# Side-chain replacements in an antibody Fv modelled against a KilA-N domain protein

The target was a KilA-N domain-containing protein from *Escherichia coli*.

Target sequence: MKSLTLFNQPIRIGEDGMICLTDMWKASGKSESESPYHYLRNKQTKEFLAELEKNHESVVFTERGVHGGTYGGKVVAYDYAALFKPRVK

Starting Fv (heavy chain HC and light chain LC, each numbered sequentially): VH: QVQLVESGGGVVQPGRSLRLSCAASGFTVDDYFMHWVRQAPGKGLEWVALIDDILGRTYYADSVKGRFTISRDNSKNTVYLQVNTLRAEDTALYYCARTDGNDGSPGSGALQYWGQGTLVTVSS VL: QSVLTQPPSVSAAPGQMVTISCSGSSSIIGGYYVSWYQHLPGTAPKLLIYDNNKRPSGIPDRFSGSKSGTSVTLGITGLQTGDEADYYCGTVGPRFTGWVFGGGTKLTVL

Predicted complex (target, then binder):
């Protein structure tokens, strides 16, 4: 996995390769409606996450404490990033 | 205005089952981590189980794993604890608790709101 | 056995100050925030301190928390007879996959 930069802002990547969706949201400048909280509770997103979990992938977690934030796997992070960029095609 | 009301406790024989309920008001149960915590007579607080606010993933203390099941019904805004294969050491006052914060902020996940508890007595 | 260790009891006179310790491994206490709970007889537990040292609304400032290394401490000044209770520390497991309480400390106000 390569380092992720969004809008020239660094995005934290955990030791397990999980990508900080909270950093992506803050870097995007988008409103609360595009926060990781709301994204993860969207019905289509929940169905997507459940499908990924069937393949035993680490899909999403919320870390409490000093390094807190909502983290997602690479596939989840790419899907989430689509909210912040114009469609490339 | 957050309120949690537990029910479903009672006196039962060992090996039997009960279903505990935690009716919530003032918030939506699938927006927060929800916990069950118990206190046996003369003992301290013991964490029992939690259900998360995204995929409904569940986690259990080793002492109850395989015997207890936490679940929720969002249409009734209620969390449940199915307590199976009860043993004398499961006798306790069972509390439902909700974490602080639901906005994805970092924090301890502290148990900010508590109900009054429901008593389970396992007696032969 | 609790992974968070508290003294079983402490005592002091009204108006005085006490501290209650909570210690554990660096992998738990060093990485995660600790919260403190007051459990008065016949009532539900009440959150006193979260995130090591923050007070929820309605908790007076005579209750305080601090963290040093693998130990966190609840401080209570200006003790009142109504402070006589059991006190628990608690913290979350990694990735919020569990929870643990300390064994509890009985505070007696003499």
């Amino acid at each position: 996995m390569k380092s992720l930069t969004l809008f020239n802002q660094p995005i934290r990547i955990g030791e397990d390769g999980m990508i900080c969706l909270t950093d992506m949201w803050k870097a995007s400048g988008k409103s609360e409606s595009e926060s990781p909280y709301h994204y993860l509770r969207n019905k289509q997103t929940k169905e997507f996450l459940a499908e990924l979990e069937k393949n035993h992938e680490s899909v999403v977690f919320t870390e409490r404490g000093v390094h807190g934030g909502t983290y997602g796997g690479k596939v989840v992070a790419y899907d989430y990033a689509a909210l912040f960029k114009p469609r490339v095609k | 205005q957050v309120q949690l009301v537990e029910s479903g406790g009672g006196v039962v024989q060992p090996g039997r089952s009960l279903r505990l309920s935690c009716a919530a008001s003032g918030f939506t149960v699938d927006d927060y981590f929800m916990h069950w915590v118990r206190q046996a007579p003369g003992k301290g607080l013991e964490w029992v189980a939690l259900i998360d606010d995204i995929l409904g993933r569940t986690y259990y203390a080793d002492s109850v794993k395989g015997r207890f099941t936490i679940s929720r019904d969002n249409s009734k805004n209620t969390v449940y604890l199915q307590v199976n294969t009860l043993r004398a050491e499961d006798t306790a006052l069972y509390y439902c608790a909700r974490t602080d914060g639901n906005d994805g902020s970092p924090g301890s996940g502290a148990l900010q709101y508590w109900g009054q508890g429901t008593l389970v007595t396992v007696s032969s | 056995q609790s992974v968070l260790t508290q003294p079983p009891s402490v005592s002091a006179a009204p108006g005085q100050m006490v501290t209650i310790s909570c210690s554990g491994s660096s992998s738990i206490i060093g990485g995660y925030y600790v919260s403190w709970y007051q459990h008065l007889p016949g009532t539900a537990p009440k959150l006193l301190i979260y995130d090591n040292n923050k007070r929820p609304s309605g908790i007076p400032d005579r209750f305080s928390g601090s963290k040093s290394g693998t130990s966190v401490t609840l401080g209570i000044t200006g003790l009142q007879t109504g402070d006589e209770a059991d006190y628990y520390c608690g913290t979350v497991g990694p990735r919020f996959t569990g929870w643990v309480f300390g064994g509890g400390t009985k505070l007696t106000v003499l």

All structures and effects described here are computed predictions, and none was measured experimentally.

## The contacts around target Arg41 and Glu63

The first variant combined HC D53L and I54D. HC Asp53 had formed a salt bridge with target Arg41, while HC Ile54 rested against target Leu40. Predicted binding was weaker, and the variant could not be placed reliably. Removing a charge partner and putting a carboxylate at a hydrophobic contact could each have contributed.

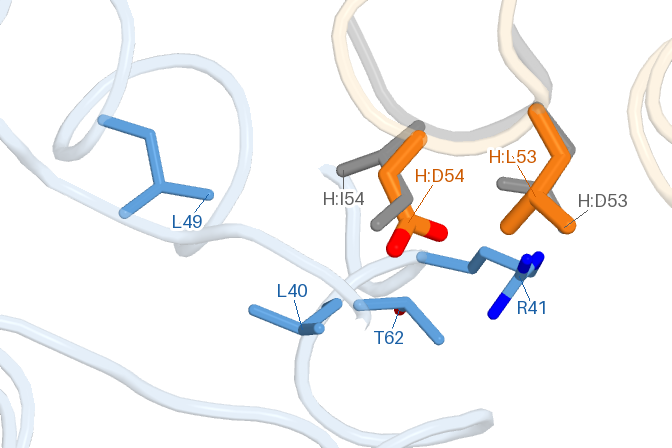
HC D53L and I54D laid onto the earlier pose near target Leu40, Arg41, Leu49 and Thr62, with old side chains gray, new ones orange and target residues blue. These views use one predicted model apiece and draw its polar contacts as dashes; the discussion ignores those that don't recur across predictions.

LC Y32Q and Y33L came next. LC Tyr32 had hydrogen-bonded to target Glu63 and lain against it and Arg64, and LC Tyr33 had covered Gly65. The pair was expected to reduce affinity. No dependable pose emerged, perhaps because flat rings fit this target loop better than glutamine or leucine.

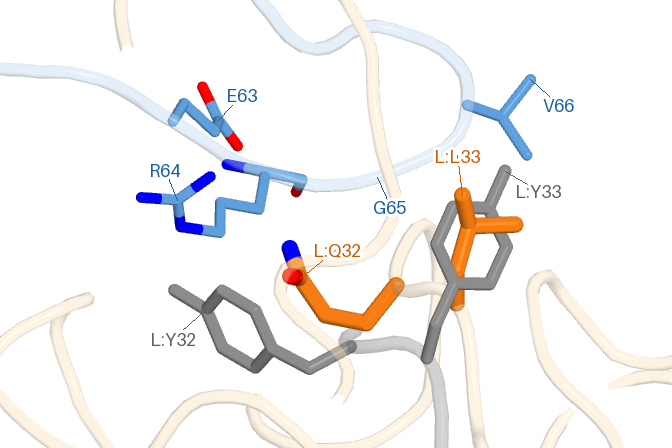
LC Y32Q and Y33L beside target Glu63, Arg64, Gly65 and Val66.

HC D53G, again at the partner of Arg41, was paired with LC R95K. LC Arg95 had made a salt bridge with target Asp16, a contact with Phe61 and a backbone hydrogen bond to Glu63. Modelled binding weakened, and the pose was uncertain. Glycine cannot form a salt bridge, and lysine may imitate arginine's broad guanidinium group poorly.

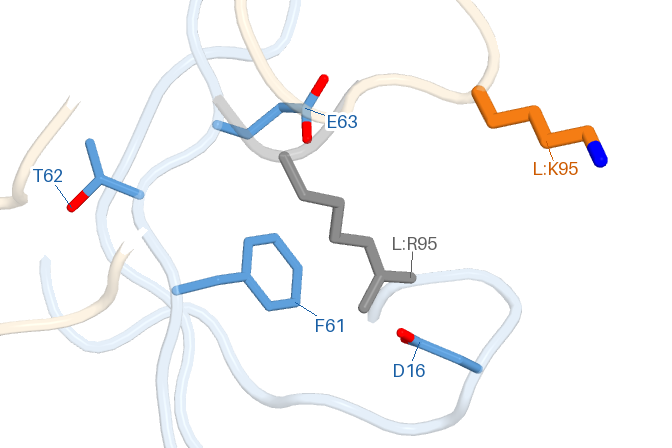
LC R95K laid onto the earlier pose near target Asp16, Phe61, Thr62 and Glu63.

Another variant joined HC D53L to HC G109R, at a glycine that had grazed target Arg64. Predicted affinity fell, with no trustworthy placement. The new arginine may have repelled Arg64, though the removal of HC Asp53 was common to this and two earlier setbacks.

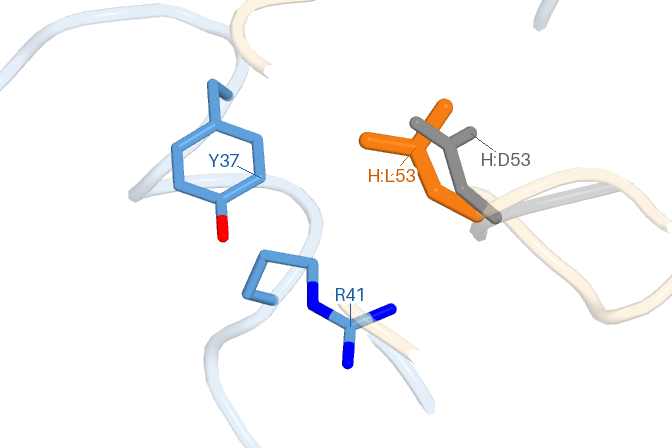
HC D53L near target Tyr37 and Arg41.

## The target's Val60 strand, adjoining loop and Tyr37 surface

LC G31N replaced a glycine that had only skimmed target Arg64, Gly65 and Val66. It was expected to enhance affinity, and the variant became the best design so far. LC Asn31 formed a main-chain hydrogen bond with the Val66 backbone, so it may have helped by settling the shape of its loop.

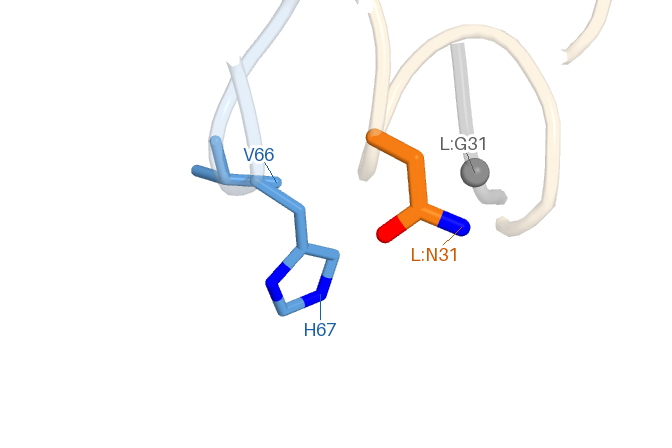
LC G31N beside target Val66 and His67.

HC R57T shortened an arginine that had hydrogen-bonded to the backbone of target Val60. Predicted binding was much weaker, and no reliable pose was found. Threonine probably lacked the reach to supply that bond.

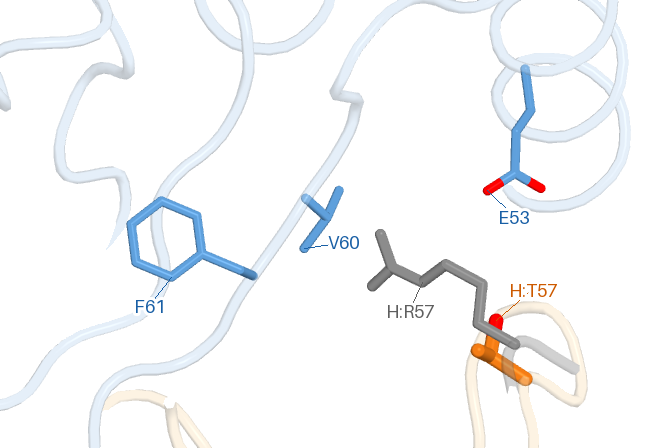
HC R57T near target Glu53, Val60 and Phe61.

HC G104S added a side chain where glycine had lightly brushed target Trp25, Glu32 and Tyr37. This was expected to reduce affinity. The placement became uncertain, possibly because the site needed glycine's small size or backbone freedom.

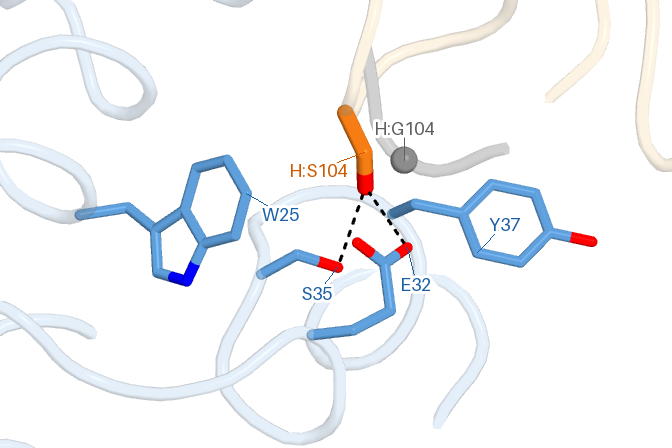
HC G104S among target Trp25, Glu32, Ser35 and Tyr37.

HC D30S and LC F96W altered an aspartate paired with target Lys46 and a phenylalanine lying against target Arg64. Computed binding was weaker. HC Ser30 held no lasting contact, while LC Trp96 touched both Thr62 and Arg64. Either the lost salt bridge or the larger ring could have been responsible.

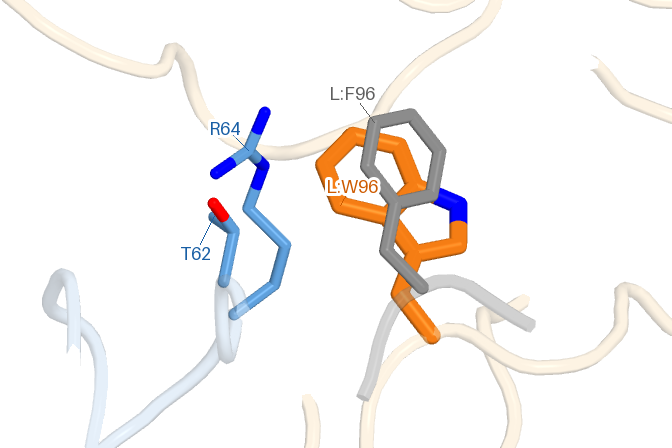
LC F96W beside target Thr62 and Arg64.

HC R57Q revisited the arginine bonded to the Val60 backbone. Predicted affinity dropped sharply, without a credible pose. Since glutamine can also donate hydrogen bonds, arginine's length and charge probably mattered, particularly near target Glu53, its salt-bridge partner in the starting design.

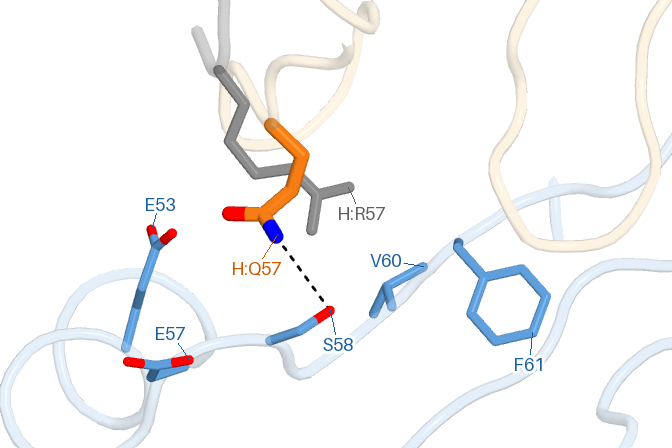
HC R57Q near target Glu53, Glu57, Ser58, Val60 and Phe61.

HC L55I and N102L were tried together. HC Leu55 had nestled against target Leu49 and Glu53, and HC Asn102 against Tyr37. Binding was predicted to weaken, and the complex was poorly defined. Isoleucine's earlier branching may have fitted the helix less well, or leucine may have been unsuitable beside Tyr37.

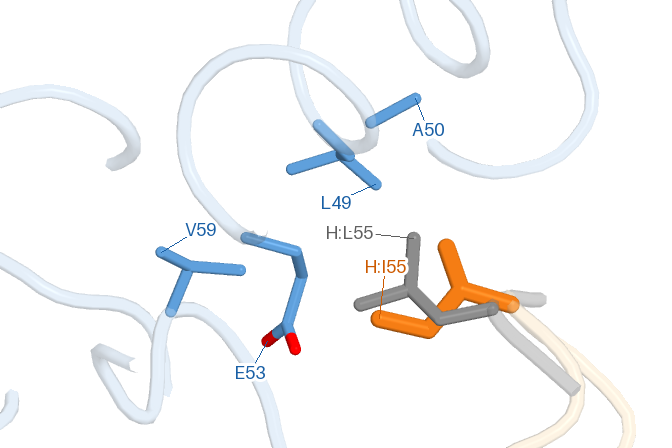
HC L55I near target Leu49, Ala50, Glu53 and Val59.

## The CDR-H3 and CDR-L3 surfaces

HC G101Y and N102W replaced a glycine with no lasting target contact and the asparagine against Tyr37. The pair was expected to reduce affinity greatly. No reliable pose resulted, and two adjacent aromatic side chains may have crowded or reshaped CDR-H3.

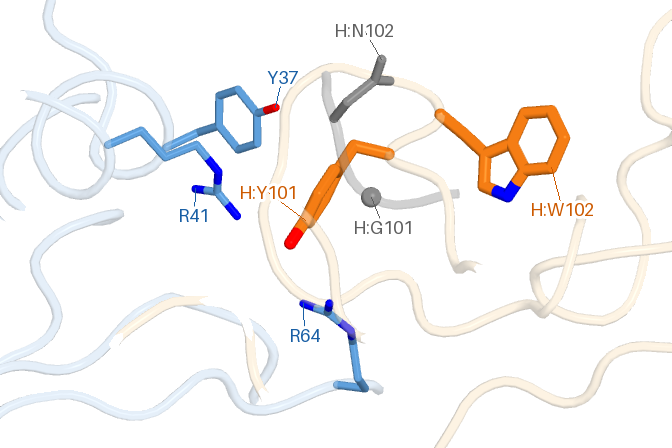
HC G101Y and N102W laid onto the earlier pose near target Tyr37, Arg41 and Arg64.

LC Y32G and P94S removed the tyrosine engaging target Glu63 and Arg64 and a proline that had just reached Glu63. Modelled binding was far weaker, and the placement was doubtful. Losing the ring and its hydrogen bond was a plausible cause, although serine may also have loosened CDR-L3.

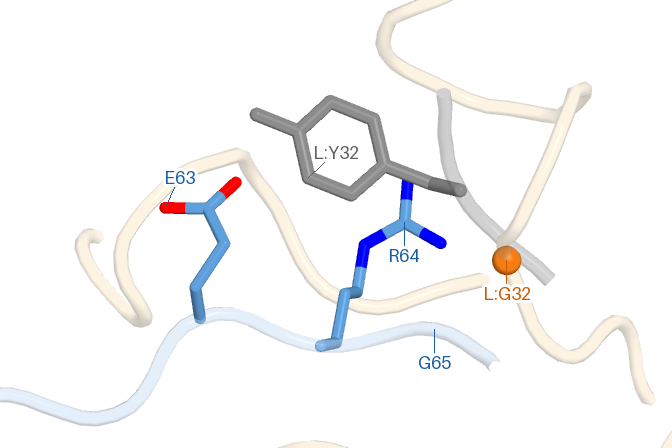
LC Y32G beside target Glu63, Arg64 and Gly65.

HC D103Y accompanied LC F96G. The aspartate had made marginal contact with target Glu32, and the phenylalanine had leaned on Arg64. Predicted binding was stronger, and both replacements joined LC Asn31 in the best design so far. HC Tyr103 brushed Glu32 and Tyr37, and LC Gly96 formed a backbone-to-backbone hydrogen bond with Thr62. HC Asp30 exchanged its Lys46 salt bridge for a backbone hydrogen bond to Arg41, HC Phe33 met Thr62, and HC Arg57 bonded to Ser58. Relieved repulsion near Glu32 or a closer approach to the strand could explain the gain.

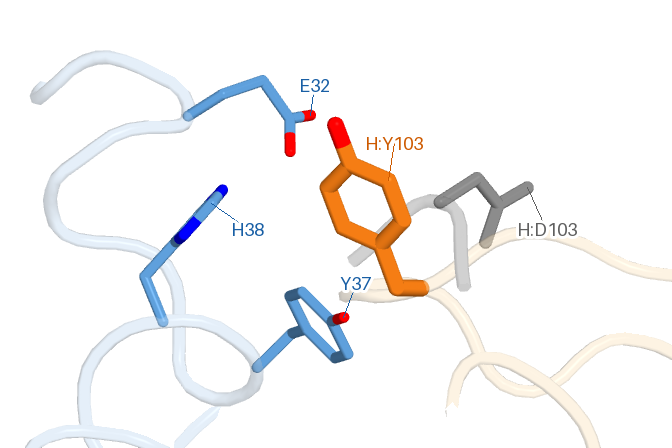
HC D103Y near target Glu32, Tyr37 and His38.

HC N102D and LC G93A changed positions that, in this design, had no persistent target contact. They were expected to enhance affinity, and both were carried forward. Neither new residue engaged the target steadily, so the contacts did not explain the improvement.

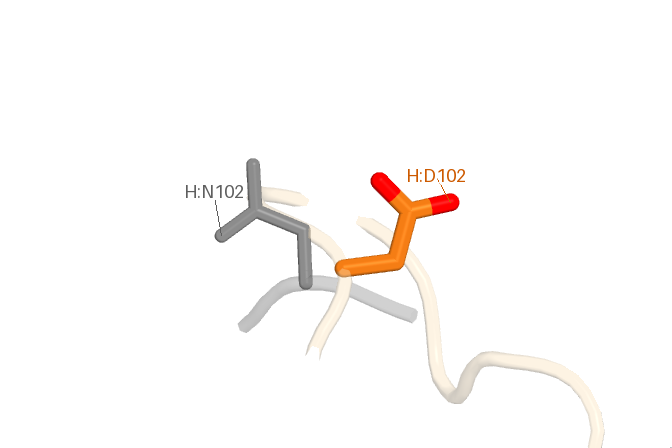
HC N102D, with no target residue close enough to be drawn.

LC G98D replaced another glycine without a stable target contact. Predicted binding became much weaker, and no dependable pose was obtained. Contacts offered no explanation, but aspartate may have disturbed the conformation of CDR-L3.

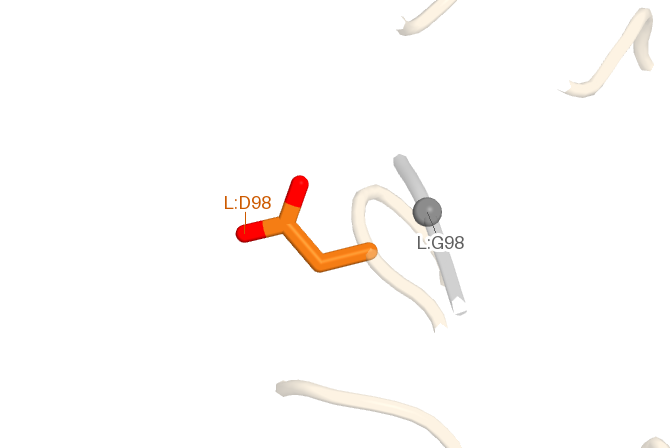
LC G98D, with no target residue near enough to be shown.

HC G101F was combined with LC A93D, where neither old residue had steadily touched the target. The variant was expected to reduce affinity substantially. HC Phe101 settled against Glu32 and Tyr37, LC Asp93 found no lasting partner, and the pose shifted. HC Asp30 regained Lys46 and LC Tyr32 reached Gly65, but HC Asp31 kept only a packing contact in place of its Arg41 salt bridge. HC Ile54 lost Phe61, and HC Pro106 lost its backbone hydrogen bond to Arg64. The shift, perhaps driven by the new ring, apparently cost more than it gained.

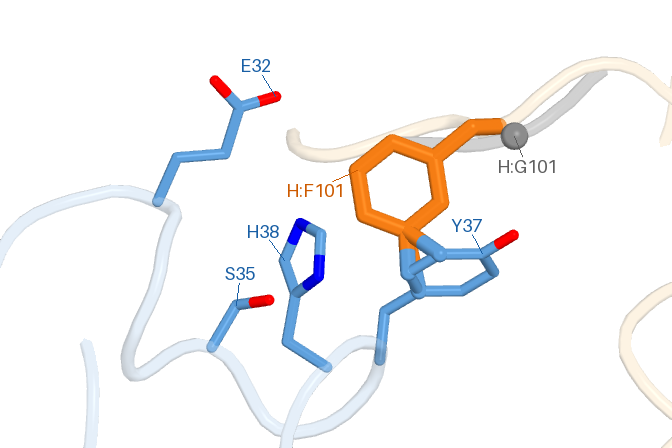
HC G101F near target Glu32, Ser35, Tyr37 and His38, with the old binder laid onto the new pose.

## The interface as a whole

The best design overall carried HC N102D and D103Y with LC G31N, G93A and F96G. Its predicted binding was much stronger than that of the starting design, and its interface was modelled with moderate confidence.

Final sequence: VH: QVQLVESGGGVVQPGRSLRLSCAASGFTVDDYFMHWVRQAPGKGLEWVALIDDILGRTYYADSVKGRFTISRDNSKNTVYLQVNTLRAEDTALYYCARTDGDYGSPGSGALQYWGQGTLVTVSS VL: QSVLTQPPSVSAAPGQMVTISCSGSSSIIGNYYVSWYQHLPGTAPKLLIYDNNKRPSGIPDRFSGSKSGTSVTLGITGLQTGDEADYYCGTVAPRGTGWVFGGGTKLTVL

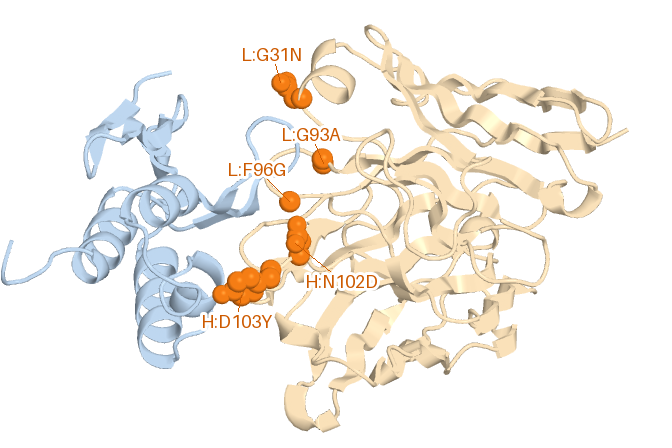
The final complex, with the target pale blue, the binder pale orange and side chains differing from the start as orange spheres.

The predictions favored complementary charges: aspartates at HC 31 and 53 for target Arg41, arginine at HC 57 for Glu53 and the Val60 backbone, and arginine at LC 95 for Asp16. HC Ile54 and Leu55 supplied hydrophobic surfaces for Phe61 and Leu49, and HC Tyr103 lay against Glu32. Along target Thr62 to Val66, the favored arrangement combined tyrosines at LC 32 and 33 and LC Val92 with backbone hydrogen bonds from LC Asn31, Arg95, Gly96 and HC Pro106.

Single replacements argued most clearly against shortening and neutralizing HC Arg57, adding serine at HC 104 or placing aspartate at LC 98. Paired replacements suggested, less directly, keeping HC Asp53 and LC Tyr32 and avoiding aromatic bulk at HC 101.